# Tuning a minibinder against a HicB-like antitoxin

A tyrosine sits on a β-strand of our target, offering a binder an aromatic ring to lean on, a hydroxyl to hydrogen-bond with and a backbone to pair with. It belongs to the HicB-like antitoxin domain-containing protein of *Lactiplantibacillus fabifermentans*.

Target sequence: MKMSKTHKGDFMTTEIVTYPIIVTAAGEGVHVTIPDIAGGETQGEDFVDGVNRAMLLIGQVLSRQPHLPAPSKLNELTLPEHAQAVYVAVDLTMYRQRFPVKVAVPVELPAYLVEASAAHNLDLDKFTTAVLAARLDM

Starting minibinder, 64 residues: MPTPVEEARERIRRYAERHGADLERLLAEFDAILAVEGDPEAIRAVIIPAPPDFPNPNLVVERR

This is the structural model for those sequences.
Amino acid sequence: MKMSKTHKGDFMTTEIVTYPIIVTAAGEGVHVTIPDIAGGETQGEDFVDGVNRAMLLIGQVLSRQPHLPAPSKLNELTLPEHAQAVYVAVDLTMYRQRFPVKVAVPVELPAYLVEASAAHNLDLDKFTTAVLAARLDM
Amino acid sequence: MPTPVEEARERIRRYAERHGADLERLLAEFDAILAVEGDPEAIRAVIIPAPPDFPNPNLVVERR
Repeated sequence: MKMSKTHKGDFMTTEIVTYPIIVTAAGEGVHVTIPDIAGGETQGEDFVDGVNRAMLLIGQVLSRQPHLPAPSKLNELTLPEHAQAVYVAVDLTMYRQRFPVKVAVPVELPAYLVEASAAHNLDLDKFTTAVLAARLDM
Repeated sequence: MPTPVEEARERIRRYAERHGADLERLLAEFDAILAVEGDPEAIRAVIIPAPPDFPNPNLVVERR
């Protein structure tokens, strides 16, 4: 068994990812595609707004999946007419804290506690998450 | 004569100093982009304002 990778420091470690985006003029604003991201399309009022929305989309999508796609290089892209391609850097640490990957773990609990939890509308997932985070100082 | 990487780093430093931005974070972002690009002589750094609730401006790198 390899050593554990879940330490207090690892949980707080910054993870910066980089991807190219393609920004194309579209009417009065821009259309943005992110070739390496599934569903990677958005739009903006201008270049700055489009870039910021693309960075948000990258963070939201990748924070919810364990697989990170390999980034394309700018010189590998075929650009539409009137398009600009740029790299953006996104800090996934904040997004992963907001949208953590969840796994199901079967546990056995005394029936009276399960019944009491239901009667009090206790969300076992949230309760257990809060207790684990506090106990493990995370 | 400064290289494009040196020019980009200096622009990042001046911006961070002028606006009180997190220099260490911006340079880490730049380094992450350089690791992907591979050709440091063909790049130019551009710093754009982030939307509200973001603690640091965004770094964008384009090819020249």

That tyrosine is Tyr87. The starting binder meets it with Ile33, Val36 and Glu37 from its second helix and Val61 from its second strand, while the first strand and following loop lie against target Val48, Val51 and Asn52.

Every structure here is predicted, and every binding outcome is inferred from those models rather than measured. Each mutant is built on and compared with the baseline, the best design so far.

## Ile33→Val/Leu59→Arg

Q: What happens when Ile33 in the second helix shrinks and Leu59 in the second strand gains a charge?

A: The mutant ranks far worse, and no reliable complex is predicted. In the baseline, Ile33 rests on target Thr18, Tyr87 and Ala89, while Leu59 grazes Tyr87 through Ala89. Losing a methyl group could loosen the packing, or arginine could suit that largely nonpolar strand poorly.

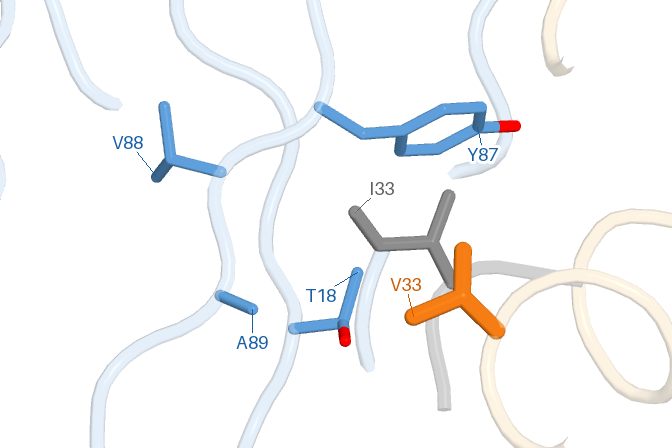
Ile33→Val overlaid on the baseline pose, with the old side chain gray, the new one orange and target Thr18, Tyr87, Val88 and Ala89 blue. Throughout, dashed lines are the polar contacts of just the one model drawn; the text follows the consensus of the predictions, so the two can differ.

## Glu37→Asp/Asn58→Phe

Q: How does a shorter acid in the second helix fare with a ring in the second strand?

A: Predicted binding is reduced, and the binder's placement becomes uncertain. Glu37 normally hydrogen-bonds to target Tyr87, and Asn58 to target Asn52. Aspartate has less reach and phenylalanine has no polar side-chain group, so either could be responsible.

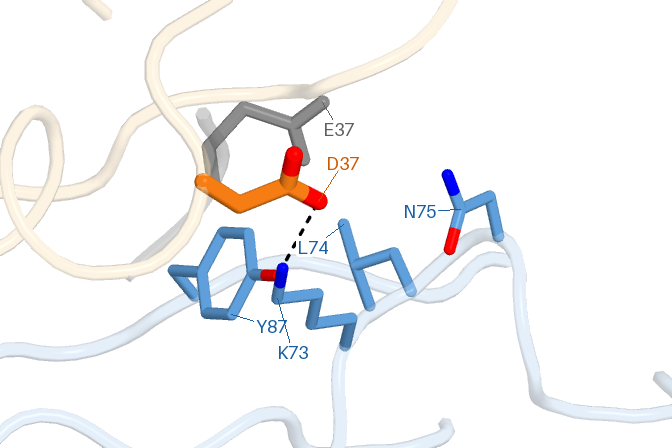
Glu37→Asp beside target Lys73, Leu74, Asn75 and Tyr87.

## Ile33→Arg/Ile48→His

Q: Can polar side chains stand in for these isoleucines?

A: This pair comes out far behind in the prediction, without a dependable pose. Arginine puts a charge where Ile33 meets target Tyr87 and Ala89, and histidine replaces the first strand's contact with target Val48 and Val51. Both patches probably prefer a hydrocarbon partner.

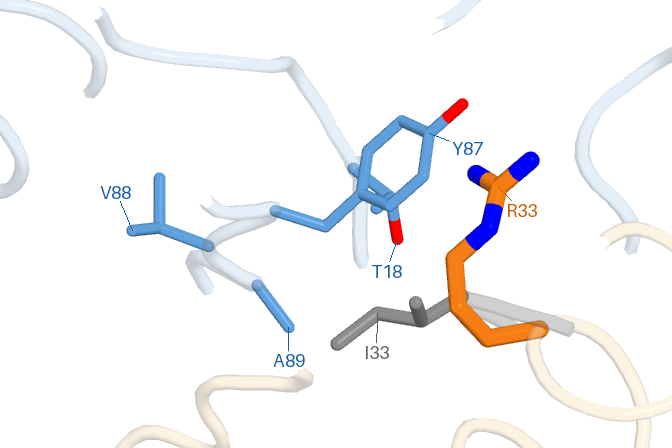
Ile33→Arg with target Thr18, Tyr87, Val88 and Ala89.

## Val36→Lys/Ile48→Trp

Q: What do larger side chains do at binder positions 36 and 48?

A: They are predicted to diminish binding sharply, and the model cannot place the binder with confidence. Val36 nestles among target Thr18, Pro71 and Tyr87, where a long, charged lysine may not fit. Tryptophan keeps position 48 hydrophobic but may be the wrong shape for the target's valines.

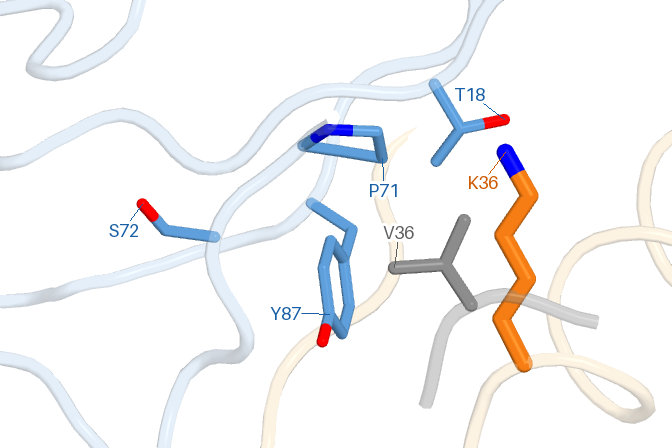
Val36→Lys among target Thr18, Pro71, Ser72 and Tyr87.

## Arg11→Gln/Ile47→Leu

Q: What comes of removing a charge in the first helix and reshaping a side chain in the first strand?

A: Predicted binding is improved, and both substitutions enter the baseline. Neither position touches the target consistently, before or after. Binder Arg25 gains a contact with target Ile16, but the contacts do not really explain the improvement.

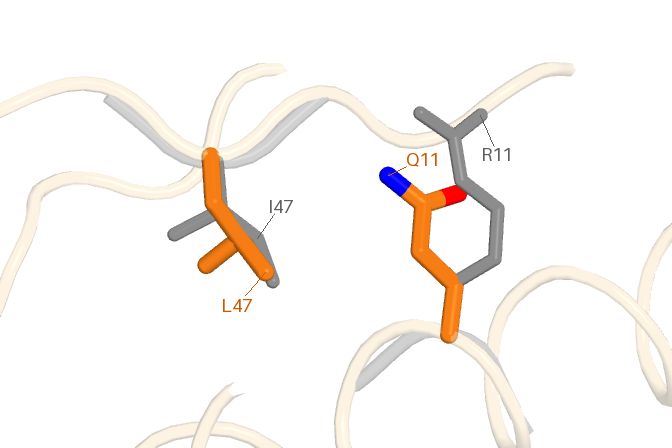
Arg11→Gln/Ile47→Leu, with no target residue near enough to draw.

## Ala50→Gly/Pro52→Glu

Q: How does the loop after the first strand respond to glycine and glutamate?

A: The mutant ranks worse and is set aside. Position 50 only brushes target Asn52 in either form, position 52 still has no lasting contact, and binder Arg25 loses target Ile16. Both substitutions free up the backbone, so a floppier loop is one possible cause.

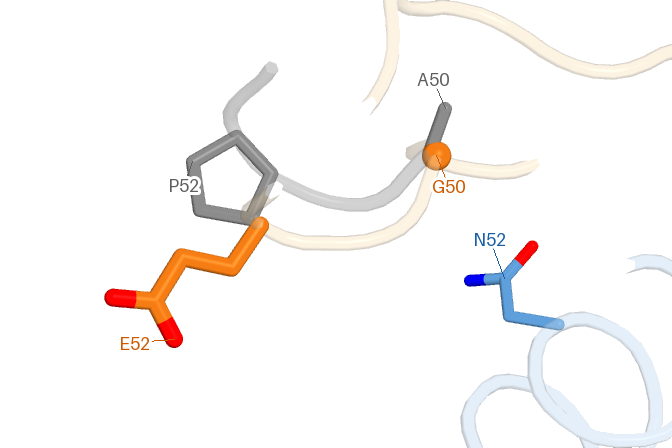
Ala50→Gly/Pro52→Glu near target Asn52.

## Ala42→Arg/Pro51→Thr

Q: What about arginine and threonine at two other loop positions?

A: This mutant comes out ahead in the prediction and becomes the baseline. Position 42 makes no consistent contact either way. Pro51 sits against target Asn52, whereas Thr51 only skims Val48 and Asn52.

Elsewhere, binder Ile33 picks up target Val88, and Phe54 settles against target Asn52 and Arg53. Binder Arg25 and Glu29 let go of target Ile16, and Ile48 leaves target Val51. The binder appears to reseat itself, though neither substitution can take the credit alone.

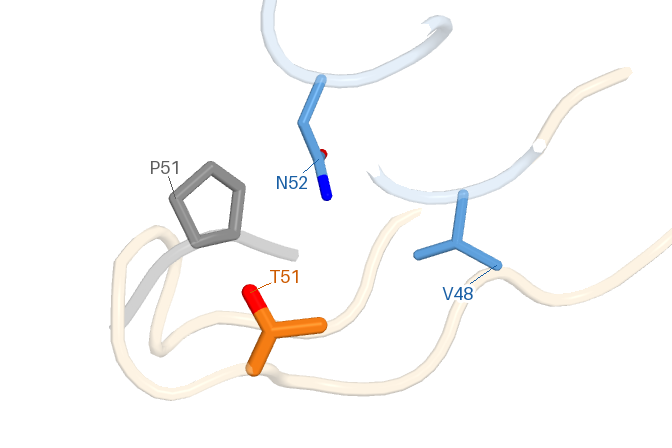
Pro51→Thr beside target Val48 and Asn52, with the earlier binder overlaid on the new pose.

## Val36→Ala/Ile48→Pro

Q: What follows from trimming Val36 and putting proline in the first strand?

A: Predicted binding is greatly reduced, and no convincing complex emerges. Alanine offers less surface to target Thr18, Pro71 and Tyr87. Ile48 lies on target Phe47 and Val48 in this baseline, and proline, with its constrained backbone, may distort the strand there.

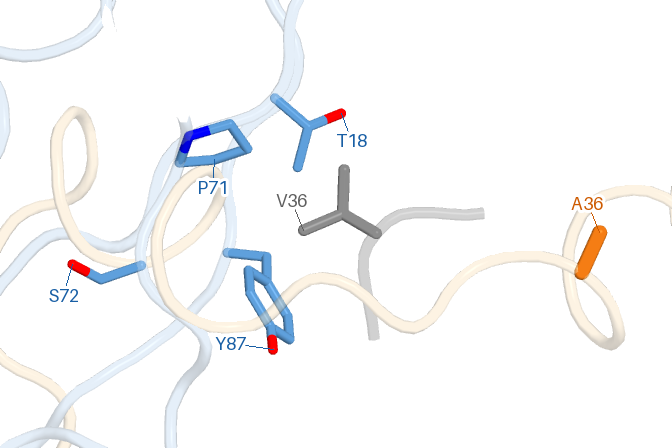
Val36→Ala overlaid on the baseline pose, with target Thr18, Pro71, Ser72 and Tyr87.

## Glu37→Leu/Val60→Leu

Q: Does leucine suit binder positions 37 and 60?

A: The pair ranks far worse, leaving the pose in doubt. Leucine cannot reproduce Glu37's hydrogen bond to target Tyr87. Val60 fits against target Val51 and Val86, and a larger residue less inclined to form strands might disturb that fit.

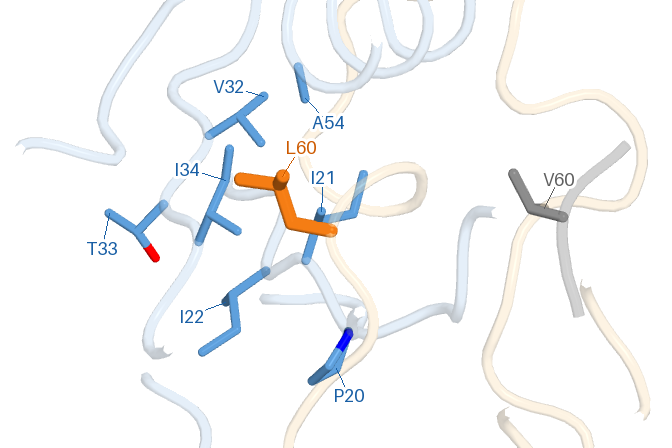
Val60→Leu overlaid on the baseline pose, with target Pro20, Ile21, Ile22, Val32, Thr33, Ile34 and Ala54.

## Val36→Ala/Pro57→Ala

Q: How does alanine at 36 fare when its partner substitution lies in a loop?

A: It falls far behind in the prediction, with no trustworthy pose. Pro57 has no regular target contact, so suspicion falls on Val36's lost packing against target Thr18, Pro71 and Tyr87. Still, the proline could matter for the loop's shape.

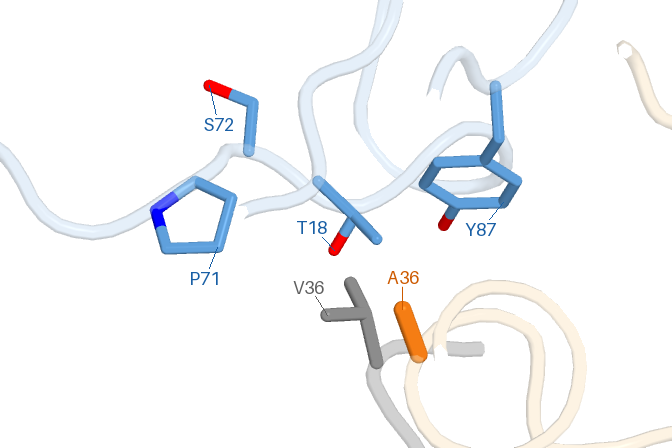
Val36→Ala with target Thr18, Pro71, Ser72 and Tyr87.

## Ile33→Asp/Phe54→Thr

Q: What if two hydrophobic residues become small and polar?

A: The change is predicted to diminish binding greatly, and the binder finds no clear placement. Aspartate would probably pay to shed water where Ile33 covers target Thr18 and Tyr87 through Ala89. Threonine lacks the broad ring that Phe54 lays against target Asn52 and Arg53.

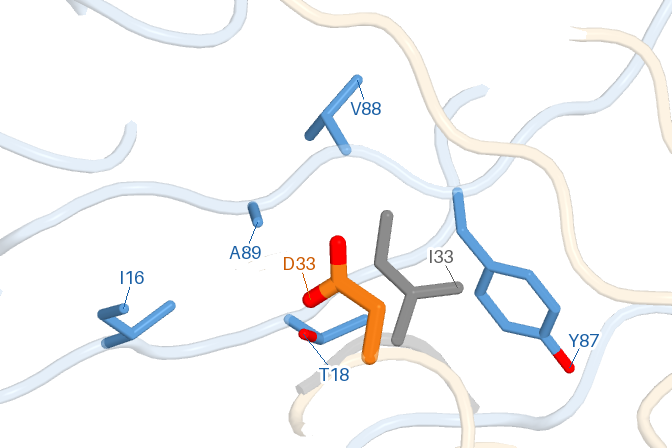
Ile33→Asp overlaid on the baseline pose, with target Ile16, Thr18, Tyr87, Val88 and Ala89.

## Ala28→Ile/Glu37→Asp

Q: How does the second helix take a larger hydrophobic residue and a shorter acid?

A: The mutant ranks far worse. Yet Ile28 presses on target Ile16, which alanine hardly reaches, and Asp37 keeps both the hydrogen bond and the packing with target Tyr87. Binder Val60 gains target Val88, while Val61 loses its packing against Tyr87. These modest shifts leave so large a drop unexplained.

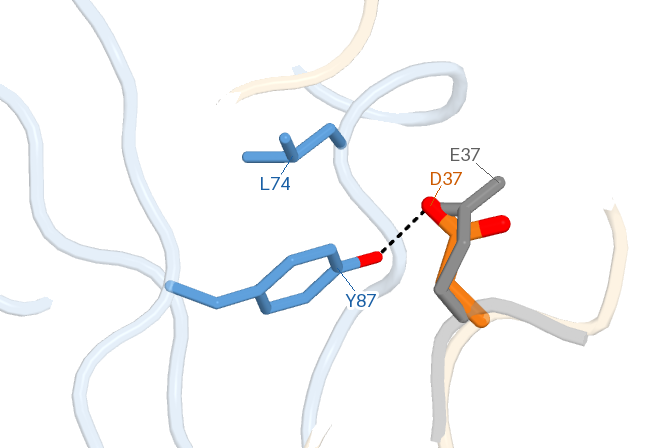
Glu37→Asp beside target Leu74 and Tyr87.

## Ile48→Pro/Thr51→Leu

Q: What does proline in the first strand do alongside leucine in the next loop?

A: Predicted binding is much reduced, with no reliable pose. Proline may disrupt the strand that presents Ile48 to target Phe47 and Val48. Leucine also adds bulk where Thr51 lightly touches target Val48 and Asn52, and the effects cannot be separated.

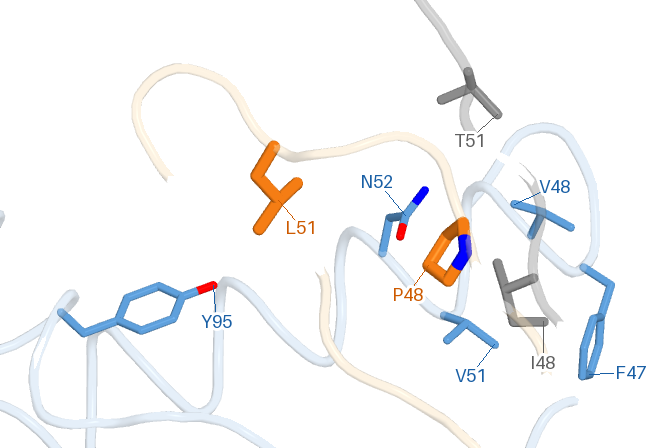
Ile48→Pro/Thr51→Leu with target Phe47, Val48, Val51, Asn52 and Tyr95.

## Ile33→Leu/Leu47→Phe

Q: What happens when both substitutions preserve hydrophobic character?

A: The design comes out far behind in the prediction. Leu33 keeps target Tyr87, Val88 and Ala89 but misses Thr18, and position 47 remains off the interface. Along the helix, Ala32 loses target Ile16, Val36 loses Pro71, and Glu37 loses its hydrogen bond to Tyr87.

Binder Ile48, Phe54 and Val60 gain target Val51, Leu56 and Val88 respectively, apparently without compensating. Isoleucine's branching may help seat the helix, although Phe47 could act indirectly.

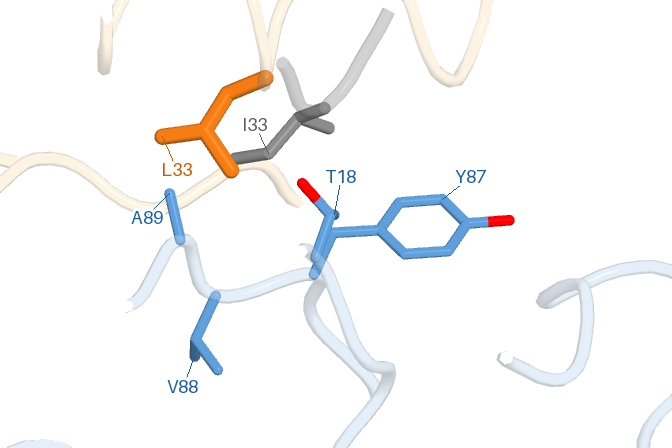
Ile33→Leu with target Thr18, Tyr87, Val88 and Ala89.

## Val61→Leu/Glu62→Lys

Q: How does the second strand handle extra bulk and a reversed charge?

A: It ranks far worse, and its docking is uncertain. Val61 pairs backbone to backbone with target Tyr87, and Glu62 hydrogen-bonds to target Gln84. Leucine favors strands less than valine does, and lysine's side chain cannot accept a hydrogen bond, so either might weaken the pairing.

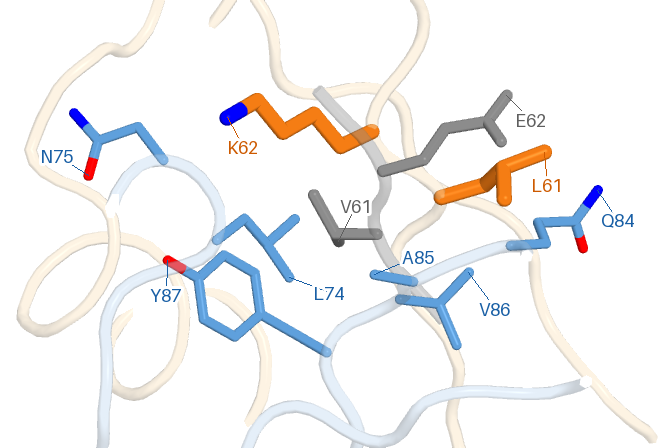
Val61→Leu/Glu62→Lys with target Leu74, Asn75, Gln84, Ala85, Val86 and Tyr87.

## Glu37→Leu/Thr51→Glu

Q: What if the helix gives up a glutamate and the loop gains one?

A: Predicted binding is strongly reduced, and the model settles on no dependable arrangement. Leu37 has no polar group for target Tyr87, while Glu51 brings a charge near target Val48 and Asn52. The missing hydrogen bond may contribute, but it cannot explain the Asp37 mutant that keeps it.

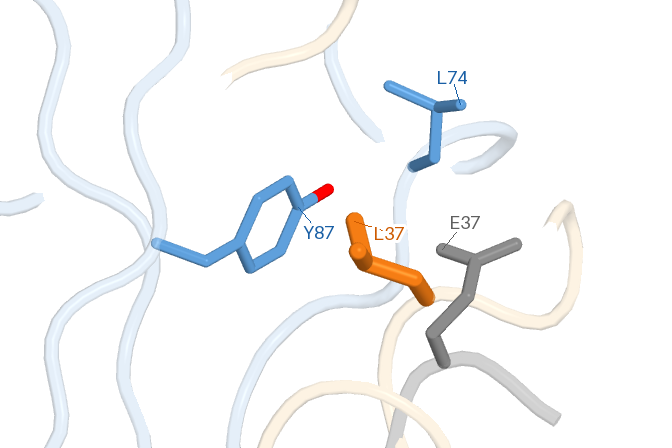
Glu37→Leu beside target Leu74 and Tyr87.

## Glu37→Arg/Phe54→His

Q: What do a positive charge at 37 and a more polar ring at 54 bring?

A: The mutant ranks far worse, with no credible pose, so the baseline stands. Arginine changes both the length and the charge of the side chain facing target Tyr87. Histidine may lie less comfortably than phenylalanine against target Asn52 and Arg53.

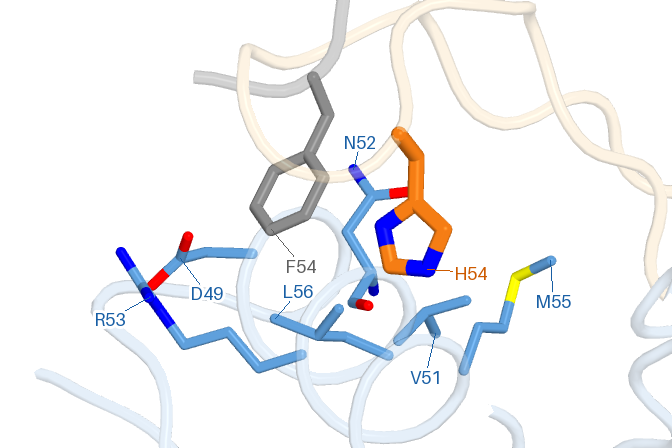
Phe54→His overlaid on the baseline pose, with target Asp49, Val51, Asn52, Arg53, Met55 and Leu56.

## The final design: Arg11→Gln/Ala42→Arg/Ile47→Leu/Pro51→Thr

The best design overall: MPTPVEEAREQIRRYAERHGADLERLLAEFDAILAVEGDPERIRAVLIPATPDFPNPNLVVERR

It ranks far better than the start, and its interface is predicted with confidence. None of its substitutions makes a firm target contact, so their benefit is probably indirect.

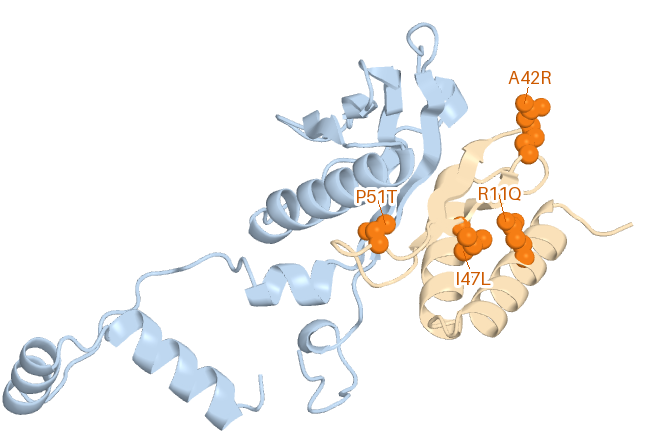
The final complex, with the target pale blue, the binder pale orange and side chains that differ from the start as orange spheres.

## What this target wants

The predictions favor a binder that surrounds target Tyr87. On the helix, that means β-branched hydrophobic residues, Ile33 and Val36, and a glutamate at 37 to hydrogen-bond with the tyrosine. On the second strand, Val61 pairs with Tyr87's backbone, Val60 covers target Val51 and Val86, and Glu62 hydrogen-bonds to target Gln84.

Against the target's helix, the favored design places aliphatic Ile48 on Phe47 and Val48, and aromatic Phe54 on Asn52 and Arg53. Binder Asp53 adds a salt bridge to target Arg53.

The predictions argue against charging or reshaping binder positions 33 and 36, replacing Glu37, putting proline or an aromatic ring at 48, making 54 polar, or swapping the second strand's valines for leucine. Because substitutions come in pairs throughout, each of these preferences is an inference. Together they favor keeping the close-packed contacts and exploring the positions around them.